Editing a minibinder against an SLH domain-containing protein

The target is an SLH domain-containing protein from Tissierella pigra: MKGEREMDKIKCMKKVIEVMLDGKEPKYLDFEEYIPETQDFAQLLYEMQENGYIKGFDFARAKGKPSIPFIDKDAKVTDLGIKFYKN

The starting minibinder: STITVELELDGKTYSAELNEDGFATIKIPNGKVFVAVDGDEVDAMRVQDGSEWFLRAAKFRKEGDNLVAEGVLRKFDDPSKVKPVTITLKRQ

The predicted pose of the binder on its target:
């Protein structure tokens, strides 16, 4: 049975999109209440980019694992990301 | 066994444990430092203390039983602003 973790993940993804639509970088310290581990926040952003909701992130890795996000100045929410946000 | 990350920054020394994924979070006054170790290097380090500083791809050298990476942090919104940093991995 899919539980509250999947619902919390969707809420976090939409908050990331809101922050980016406001022209700001989504930062771990703003999500710390919902995502207690820094690497889990990096993984969320990585998956959002791989799913095509956002673009313009590069990720430094710890033993191959995306762990520290770096935002480009051209980063943005895609049309697919906007559609996801509105649903 | 554990690996301690020692950070020399702004004339002060900080430390934390490197987790099993090669990642460390180091508490500093008014913020945190994130360190990602991948292979023989610090793949990145990011300092968040009201400003944004970063370092990418600093290689380790052996110094006795320790691994030492010396690098330069750059300010995210003004890359002409730089400061030195040293990261040491110590095996316990």
């Amino acid at each position: 049975m899919k539980g509250e973790r999947e619902m919390d993940k969707i809420k976090c993804m939409k908050k990331v999109i809101e922050v980016m639509l406001d022209g700001k970088e989504p930062k771990y310290l703003d999500f710390e209440e919902y995502i207690p581990e820094t690497q889990d926040f990096a993984q969320l952003l990585y998956e959002m980019q791989e799913n095509g909701y956002i673009k313009g992130f590069d990720f430094a890795r710890a033993k191959g694992k995306p762990s520290i996000p770096f935002i480009d100045k051209d980063a943005k929410v895609t049309d697919l990301g906007i559609k996801f946000y509105k649903n | 066994s554990t690996i301690t990350v020692e950070l020399e920054l702004d004339g002060k020394t900080y430390s934390a444990e490197l987790n099993e994924d090669g990642f460390a979070t180091i508490k500093i006054p008014n913020g945190k430092v994130f360190v990602a170790v991948d292979g023989d290097e610090v793949d990145a380090m990011r300092v968040q203390d009201g400003s944004e500083w970063f370092l990418r791809a600093a290689k380790f050298r052996k110094e006795g039983d320790n691994l030492v990476a010396e690098g330069v942090l750059r300010k995210f919104d003004d890359p002409s602003k730089v400061k030195p940093v040293t990261i040491t991995l110590k095996r316990q």

All structures and outcomes here come from predictions, not from measurements.

The first step combines Asp21→Ser and Phe34→Glu and is predicted to be deleterious. In a binder loop, Asp21 makes a salt bridge to target Lys65 and a backbone hydrogen bond to target Lys63; serine keeps neither. On strand 4, Phe34 lies against target Thr38 and Ile68, whereas glutamate offers only a hydrogen bond to Thr38. Either the lost charge pair or the lost nonpolar cover could be responsible.

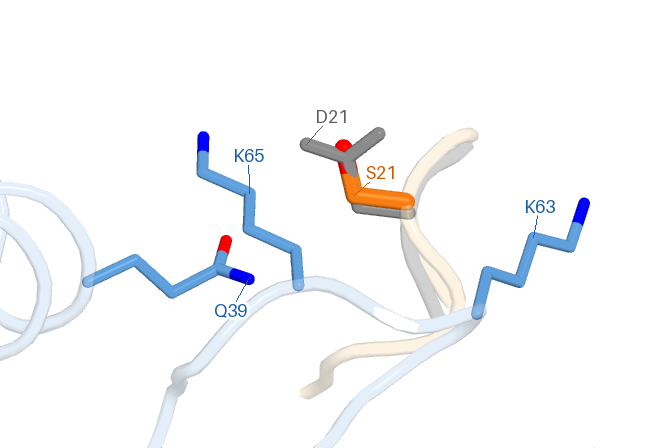
Asp21→Ser near target Gln39, Lys63 and Lys65, with the old side chain gray, the new one orange and target residues blue. Only one of the repeated predictions is pictured each time, with dashes for its possible hydrogen bonds; a bond that most other predictions lack is treated as absent in the text.

Ala36→Trp with Gln48→Ile is predicted to be severely damaging. Ala36, on strand 4, fits against target Ala62 and Ile68, while Gln48, on strand 5, just grazes target Leu29. The edited binder cannot be placed reliably, so its contacts are unknown. Tryptophan may be too large for the alanine's space, though its effect is not isolated.

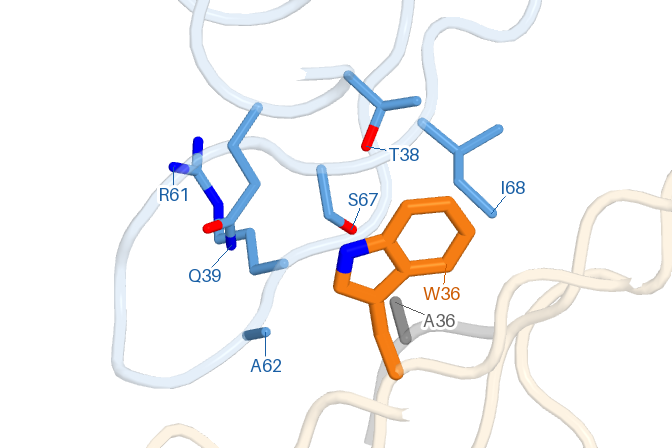
Ala36→Trp among target Thr38, Ala62, Ser67 and Ile68.

Asp43→Tyr and Arg56→Tyr together are predicted to be neutral. On strand 5, the new Tyr43 lies against target Ala60 and Phe70 but lacks the aspartate's hydrogen bond to the backbone of target Arg61. In its loop, Tyr56 keeps the arginine's contact with Phe70 and gives up a salt bridge to target Asp58. Aromatic packing may offset the polar losses. The starting design remains the incumbent.

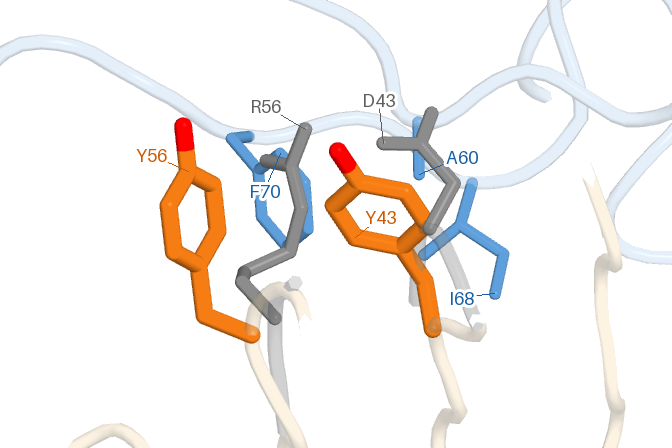
Asp43→Tyr and Arg56→Tyr by target Ala60, Ile68 and Phe70, with the old binder laid onto the new pose.

With Lys32→Leu and Phe76→Val, the modelled interface deteriorates sharply. Leucine on strand 4 touches target Tyr28 and Leu29, but cannot replace the lysine's salt bridge to target Glu32. The shorter valine loses the loop's contact with target Ile71. The new nonpolar contacts apparently fail to pay for these losses.

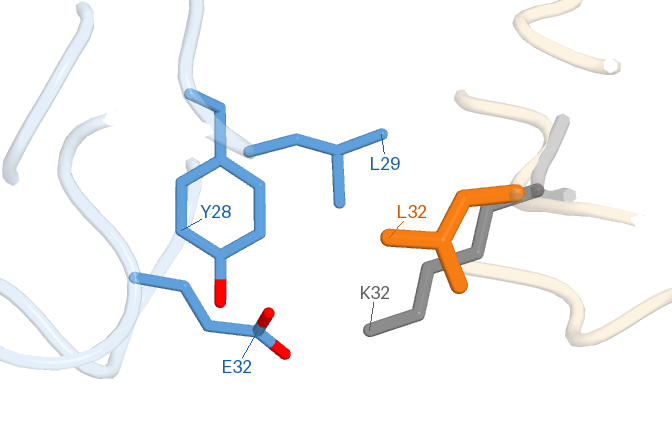
Lys32→Leu beside target Tyr28, Leu29 and Glu32.

The next step, Ala44→Ser with Glu52→Asp, is predicted to impair binding greatly. In the incumbent, Ala44 on strand 5 touches target Phe70, and Glu52 on strand 6 pairs with target Lys27. A hydroxyl might sit poorly against the ring, and a shorter acid might lack reach, but the prediction settles on no trustworthy arrangement in which to check either idea.

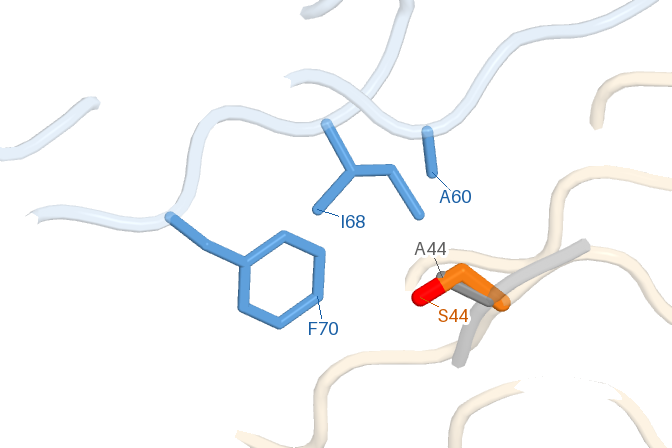
Ala44→Ser near target Ala60, Ile68 and Phe70.

Asp49→Glu is predicted to be beneficial, and this design becomes the incumbent. Neither acid makes a consistent target contact from this loop, so local contacts do not explain the gain. Elsewhere, binder Lys32 and Met45 engage target Tyr28, and binder Thr25 hydrogen-bonds to target Glu37, while the hydrogen bonds from binder Asn19 to target Gln39 and binder Asp21 to target Lys63 disappear. The effect is presumably indirect.

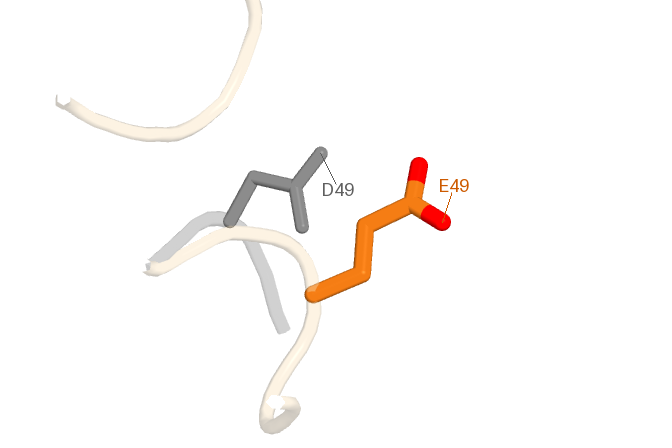
Asp49→Glu, with the old binder laid onto the new pose and no target residue close enough to draw.

Met45→Leu is predicted to be tolerated, with no clear gain. On strand 5, leucine meets target Tyr28 and Ile68 just as methionine does, suggesting that either medium-sized hydrophobic side chain serves. The incumbent keeps methionine.

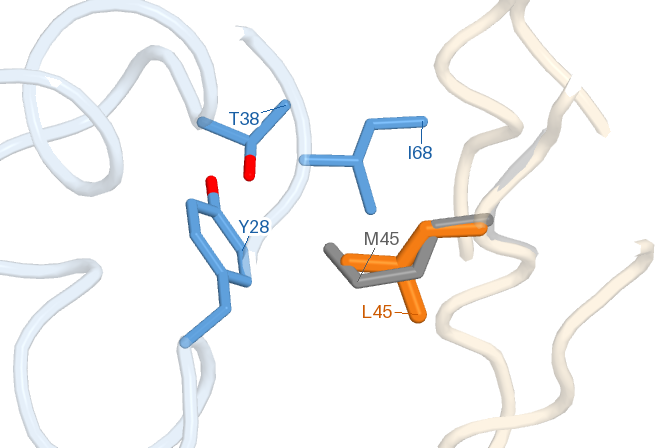
Met45→Leu among target Tyr28, Thr38 and Ile68.

Asp38→Glu with Arg56→Ile is inferior by the score. On strand 4, glutamate preserves the aspartate's contacts with target Arg61 and Lys63 and its hydrogen bonds to the target backbone at Lys63 and Gly64. Isoleucine still touches target Phe70 but cannot pair with target Asp58. The binder shifts, and its Lys32 loses the hydrogen bond to target Tyr28. Since the tyrosine pair gave up the Asp58 bridge at no net cost, that loss may not be the whole explanation.

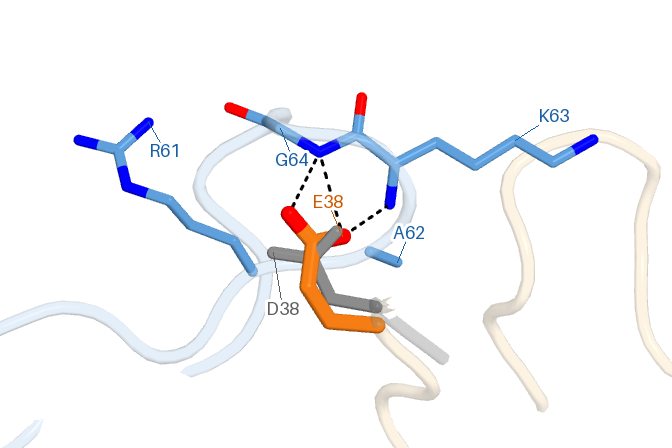
Asp38→Glu beside target Arg61, Ala62, Lys63 and Gly64.

Phe23→Val and Asp43→Ser together are predicted to improve binding, and both join Glu49 in the incumbent. On strand 3, Phe23 spreads over target Thr38, Gln39, Ala62 and Ser67; valine retains only Gln39. Asp43 rests against target Ala60 and Phe70, which serine merely skims. Meanwhile, binder Phe76 gains contact with target Ile71. Trimming these side chains may let the binder seat better, although the contacts offer no direct explanation and neither edit can claim the credit alone.

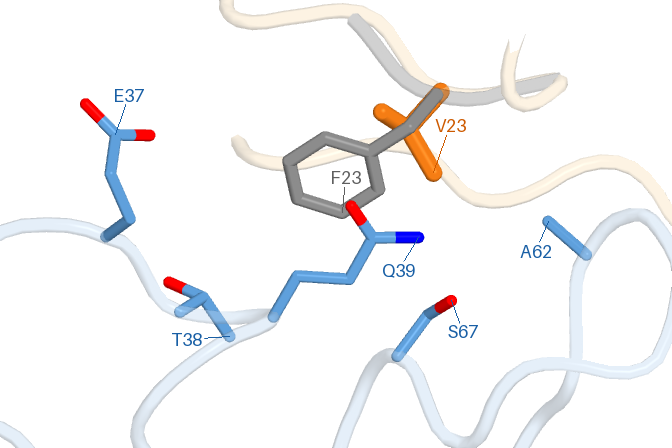
Phe23→Val near target Thr38, Gln39, Ala62 and Ser67.

Phe54→Lys with Arg56→Lys is predicted to be strongly deleterious. Phe54, on strand 6, covers target Ile68 and Phe70, while its replacement reaches only Phe70. Lys56 preserves both the Phe70 contact and the salt bridge to target Asp58. The binder moves, drawing its Lys32 and Met45 away from target Tyr28. The likelier culprit is the charge replacing an aromatic ring on a hydrophobic patch.

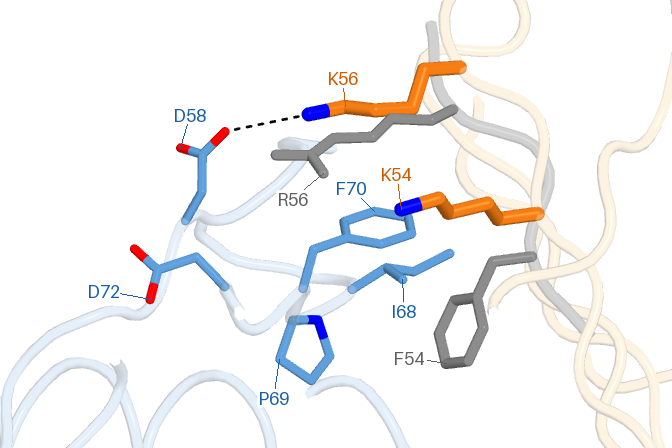
Phe54→Lys and Arg56→Lys by target Asp58, Ile68 and Phe70.

Met45→Leu, now made in the newer incumbent, is predicted to be neutral. Methionine here touches target Tyr28 and Thr38; leucine keeps Tyr28 and trades Thr38 for Ile68, while binder Phe76 loses target Ile71. Hydrophobic cover of Tyr28 is the common feature, and methionine stays.

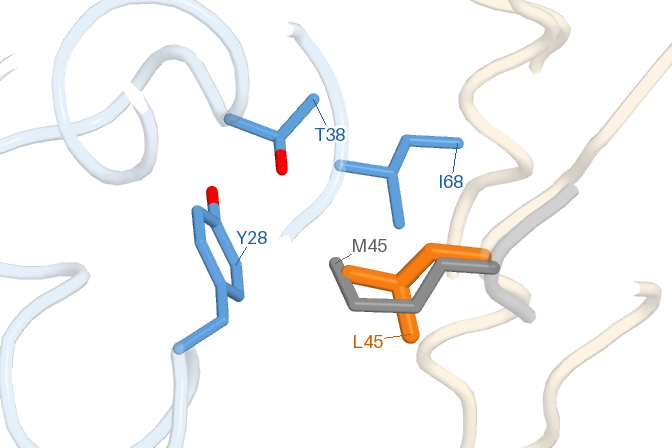
Met45→Leu in the newer background, with target Tyr28, Thr38 and Ile68.

The modelled interface deteriorates with Glu20→Val and Arg56→Glu. In the loop at binder position 20, the hydrogen bond to target Lys63 comes from the backbone and survives. Glu56 still touches target Phe70, but the salt bridge is gone and an acid now sits near target Asp58. Charge repulsion is a plausible cause.

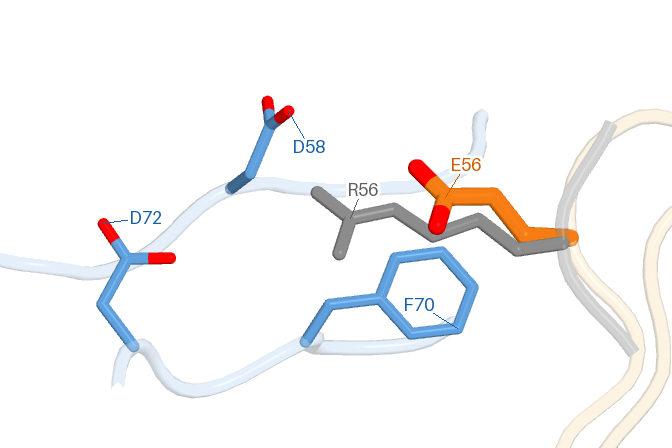
Arg56→Glu near target Asp58, Phe70 and Asp72.

Met45→Pro is predicted to be highly damaging. The binder shifts so that proline meets target Ala60, Ile68 and Phe70 instead of Tyr28 and Thr38, and binder Lys32 and Val47 also leave Tyr28. Proline lacks both the reach of methionine or leucine and the backbone NH used in strand pairing, so it probably disturbs strand 5 as well as uncovering the tyrosine.

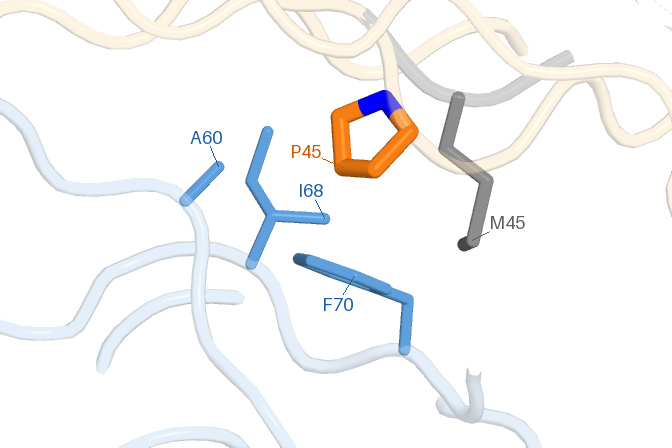
Met45→Pro by target Ala60, Ile68 and Phe70, with the old binder laid onto the new pose.

Glu20→Lys with Phe76→Ser is predicted to be tolerated, leaving the incumbent in place. The backbone hydrogen bond to target Lys63 survives the charge reversal. Phe76 lies against target Glu25, Lys27 and Ile71, whereas serine only brushes Glu25. The ring thus seems dispensable here, which casts suspicion on Lys32→Leu in the earlier pair, although the background differs.

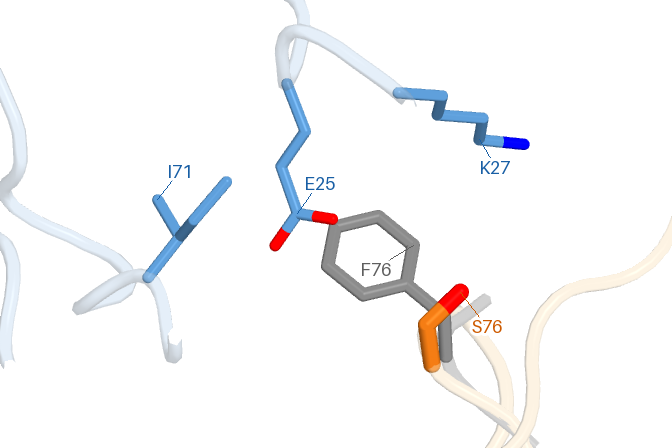
Phe76→Ser beside target Glu25, Lys27 and Ile71.

Glu20→Ala alone is neither superior nor inferior by the score, and is not retained. The backbone hydrogen bond to target Lys63 gives way to a glancing contact, so neither that bond nor the glutamate side chain appears to contribute much.

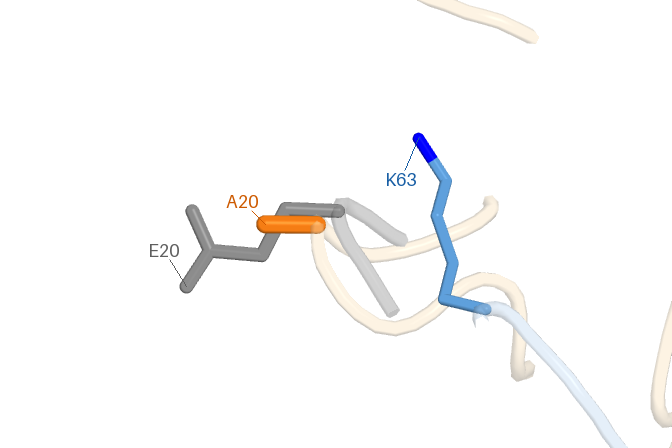
Glu20→Ala near target Lys63.

Ala36→Val is predicted to be neutral. Alanine in this incumbent touches only target Ile68; valine adds target Ala62 and Ser67, while binder Met45 loses target Thr38. There seems to be room for a modest increase in size, but no reward for it, and alanine stays.

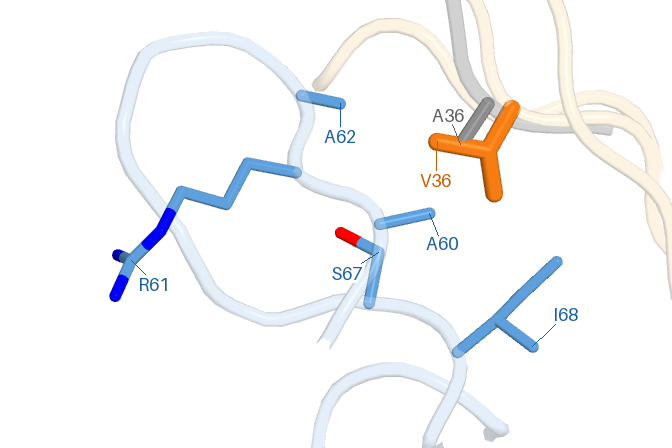
Ala36→Val among target Ala62, Ser67 and Ile68.

Phe34→Leu with Glu52→Met is far inferior by the score. Leucine keeps target Thr38 but exchanges Tyr28 for Ile68. Glu52 lies along target Lys27, Tyr28 and Leu29 and hydrogen-bonds to the backbone of the latter two, an interaction well suited to a carboxylate. Methionine retains only the Lys27 contact, and binder Asp77 loses its salt bridge to that lysine. Both edits strip contacts from Tyr28, which may explain the size of the drop.

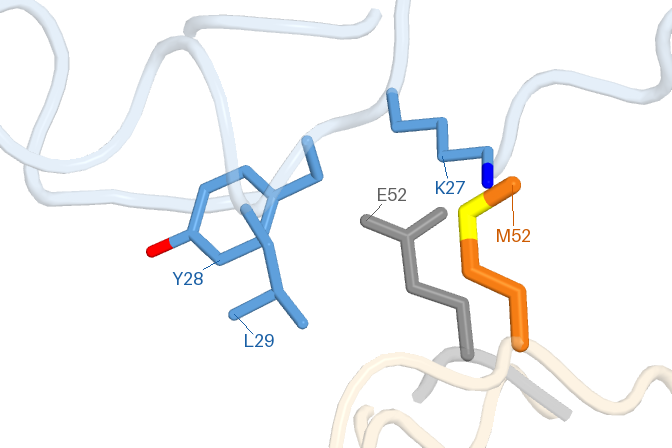
Glu52→Met beside target Lys27, Tyr28 and Leu29.

Glu20→Leu with Ser43→Leu is predicted to impair binding severely. Leu20 keeps the backbone hydrogen bond to target Lys63. Leu43 presses against target Ala62, where serine lightly touches Ala60, Ile68 and Phe70, and binder Met45 loses target Thr38. Given the tolerance at position 20, Leu43 is the stronger suspect. Tyrosine was accommodated at 43 in an earlier background, so shape or context may matter more than bulk.

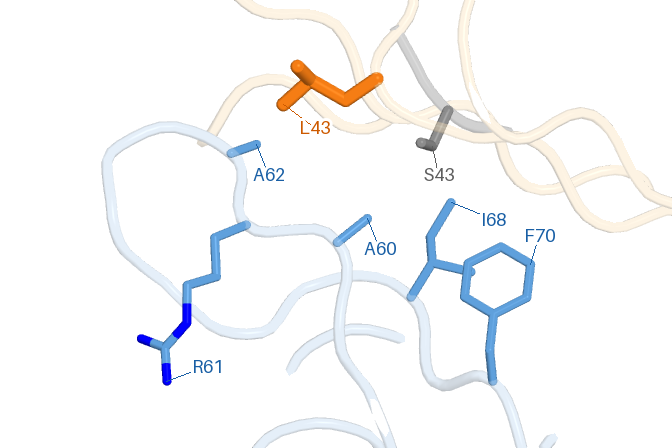
Ser43→Leu among target Ala60, Ala62, Ile68 and Phe70.

The best design carries Phe23→Val, Asp43→Ser and Asp49→Glu. It is far superior to the start by the score, and its interface is predicted with confidence.

Its sequence: STITVELELDGKTYSAELNEDGVATIKIPNGKVFVAVDGDEVSAMRVQEGSEWFLRAAKFRKEGDNLVAEGVLRKFDDPSKVKPVTITLKRQ

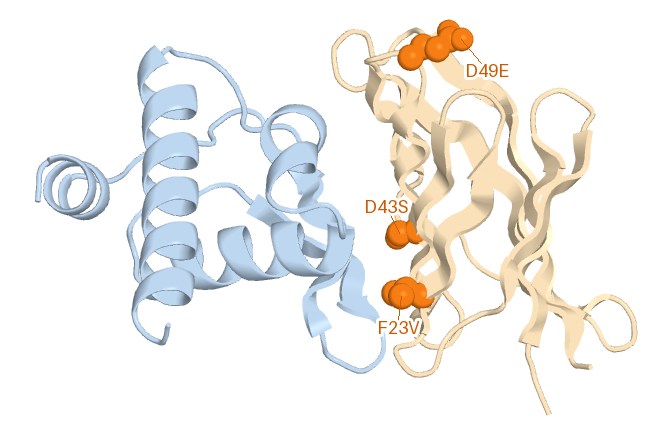
The final complex, with the target pale blue, the binder pale orange and side chains that differ from the start as orange spheres.

The predictions favor a binder that surrounds target Tyr28 and its neighbours. Binder Phe34, Met45 and Val47 provide hydrophobic cover, with leucine acceptable at 45. Binder Lys32 bonds to Tyr28 and pairs with target Glu32, while a full-length acid at binder 52 reaches the target backbone at Tyr28 and Leu29. On the patch formed by target Ile68 and Phe70, they favor an aromatic at binder 54, alanine or valine at 36, and arginine at 56, which also pairs with target Asp58. Binder Asp21 and Asp77 complement target Lys65 and Lys27. The smaller Val23 and Ser43 are favored as a pair, and Glu49 for unclear reasons, while binder positions 20 and 76 appear more forgiving.

The clearest thing to avoid is proline at binder 45. From paired edits, and so less certainly, the predictions also argue against tryptophan at 36, leucine at 32 or 43, lysine at 54, an acid at 56, and replacing Phe34 or Glu52.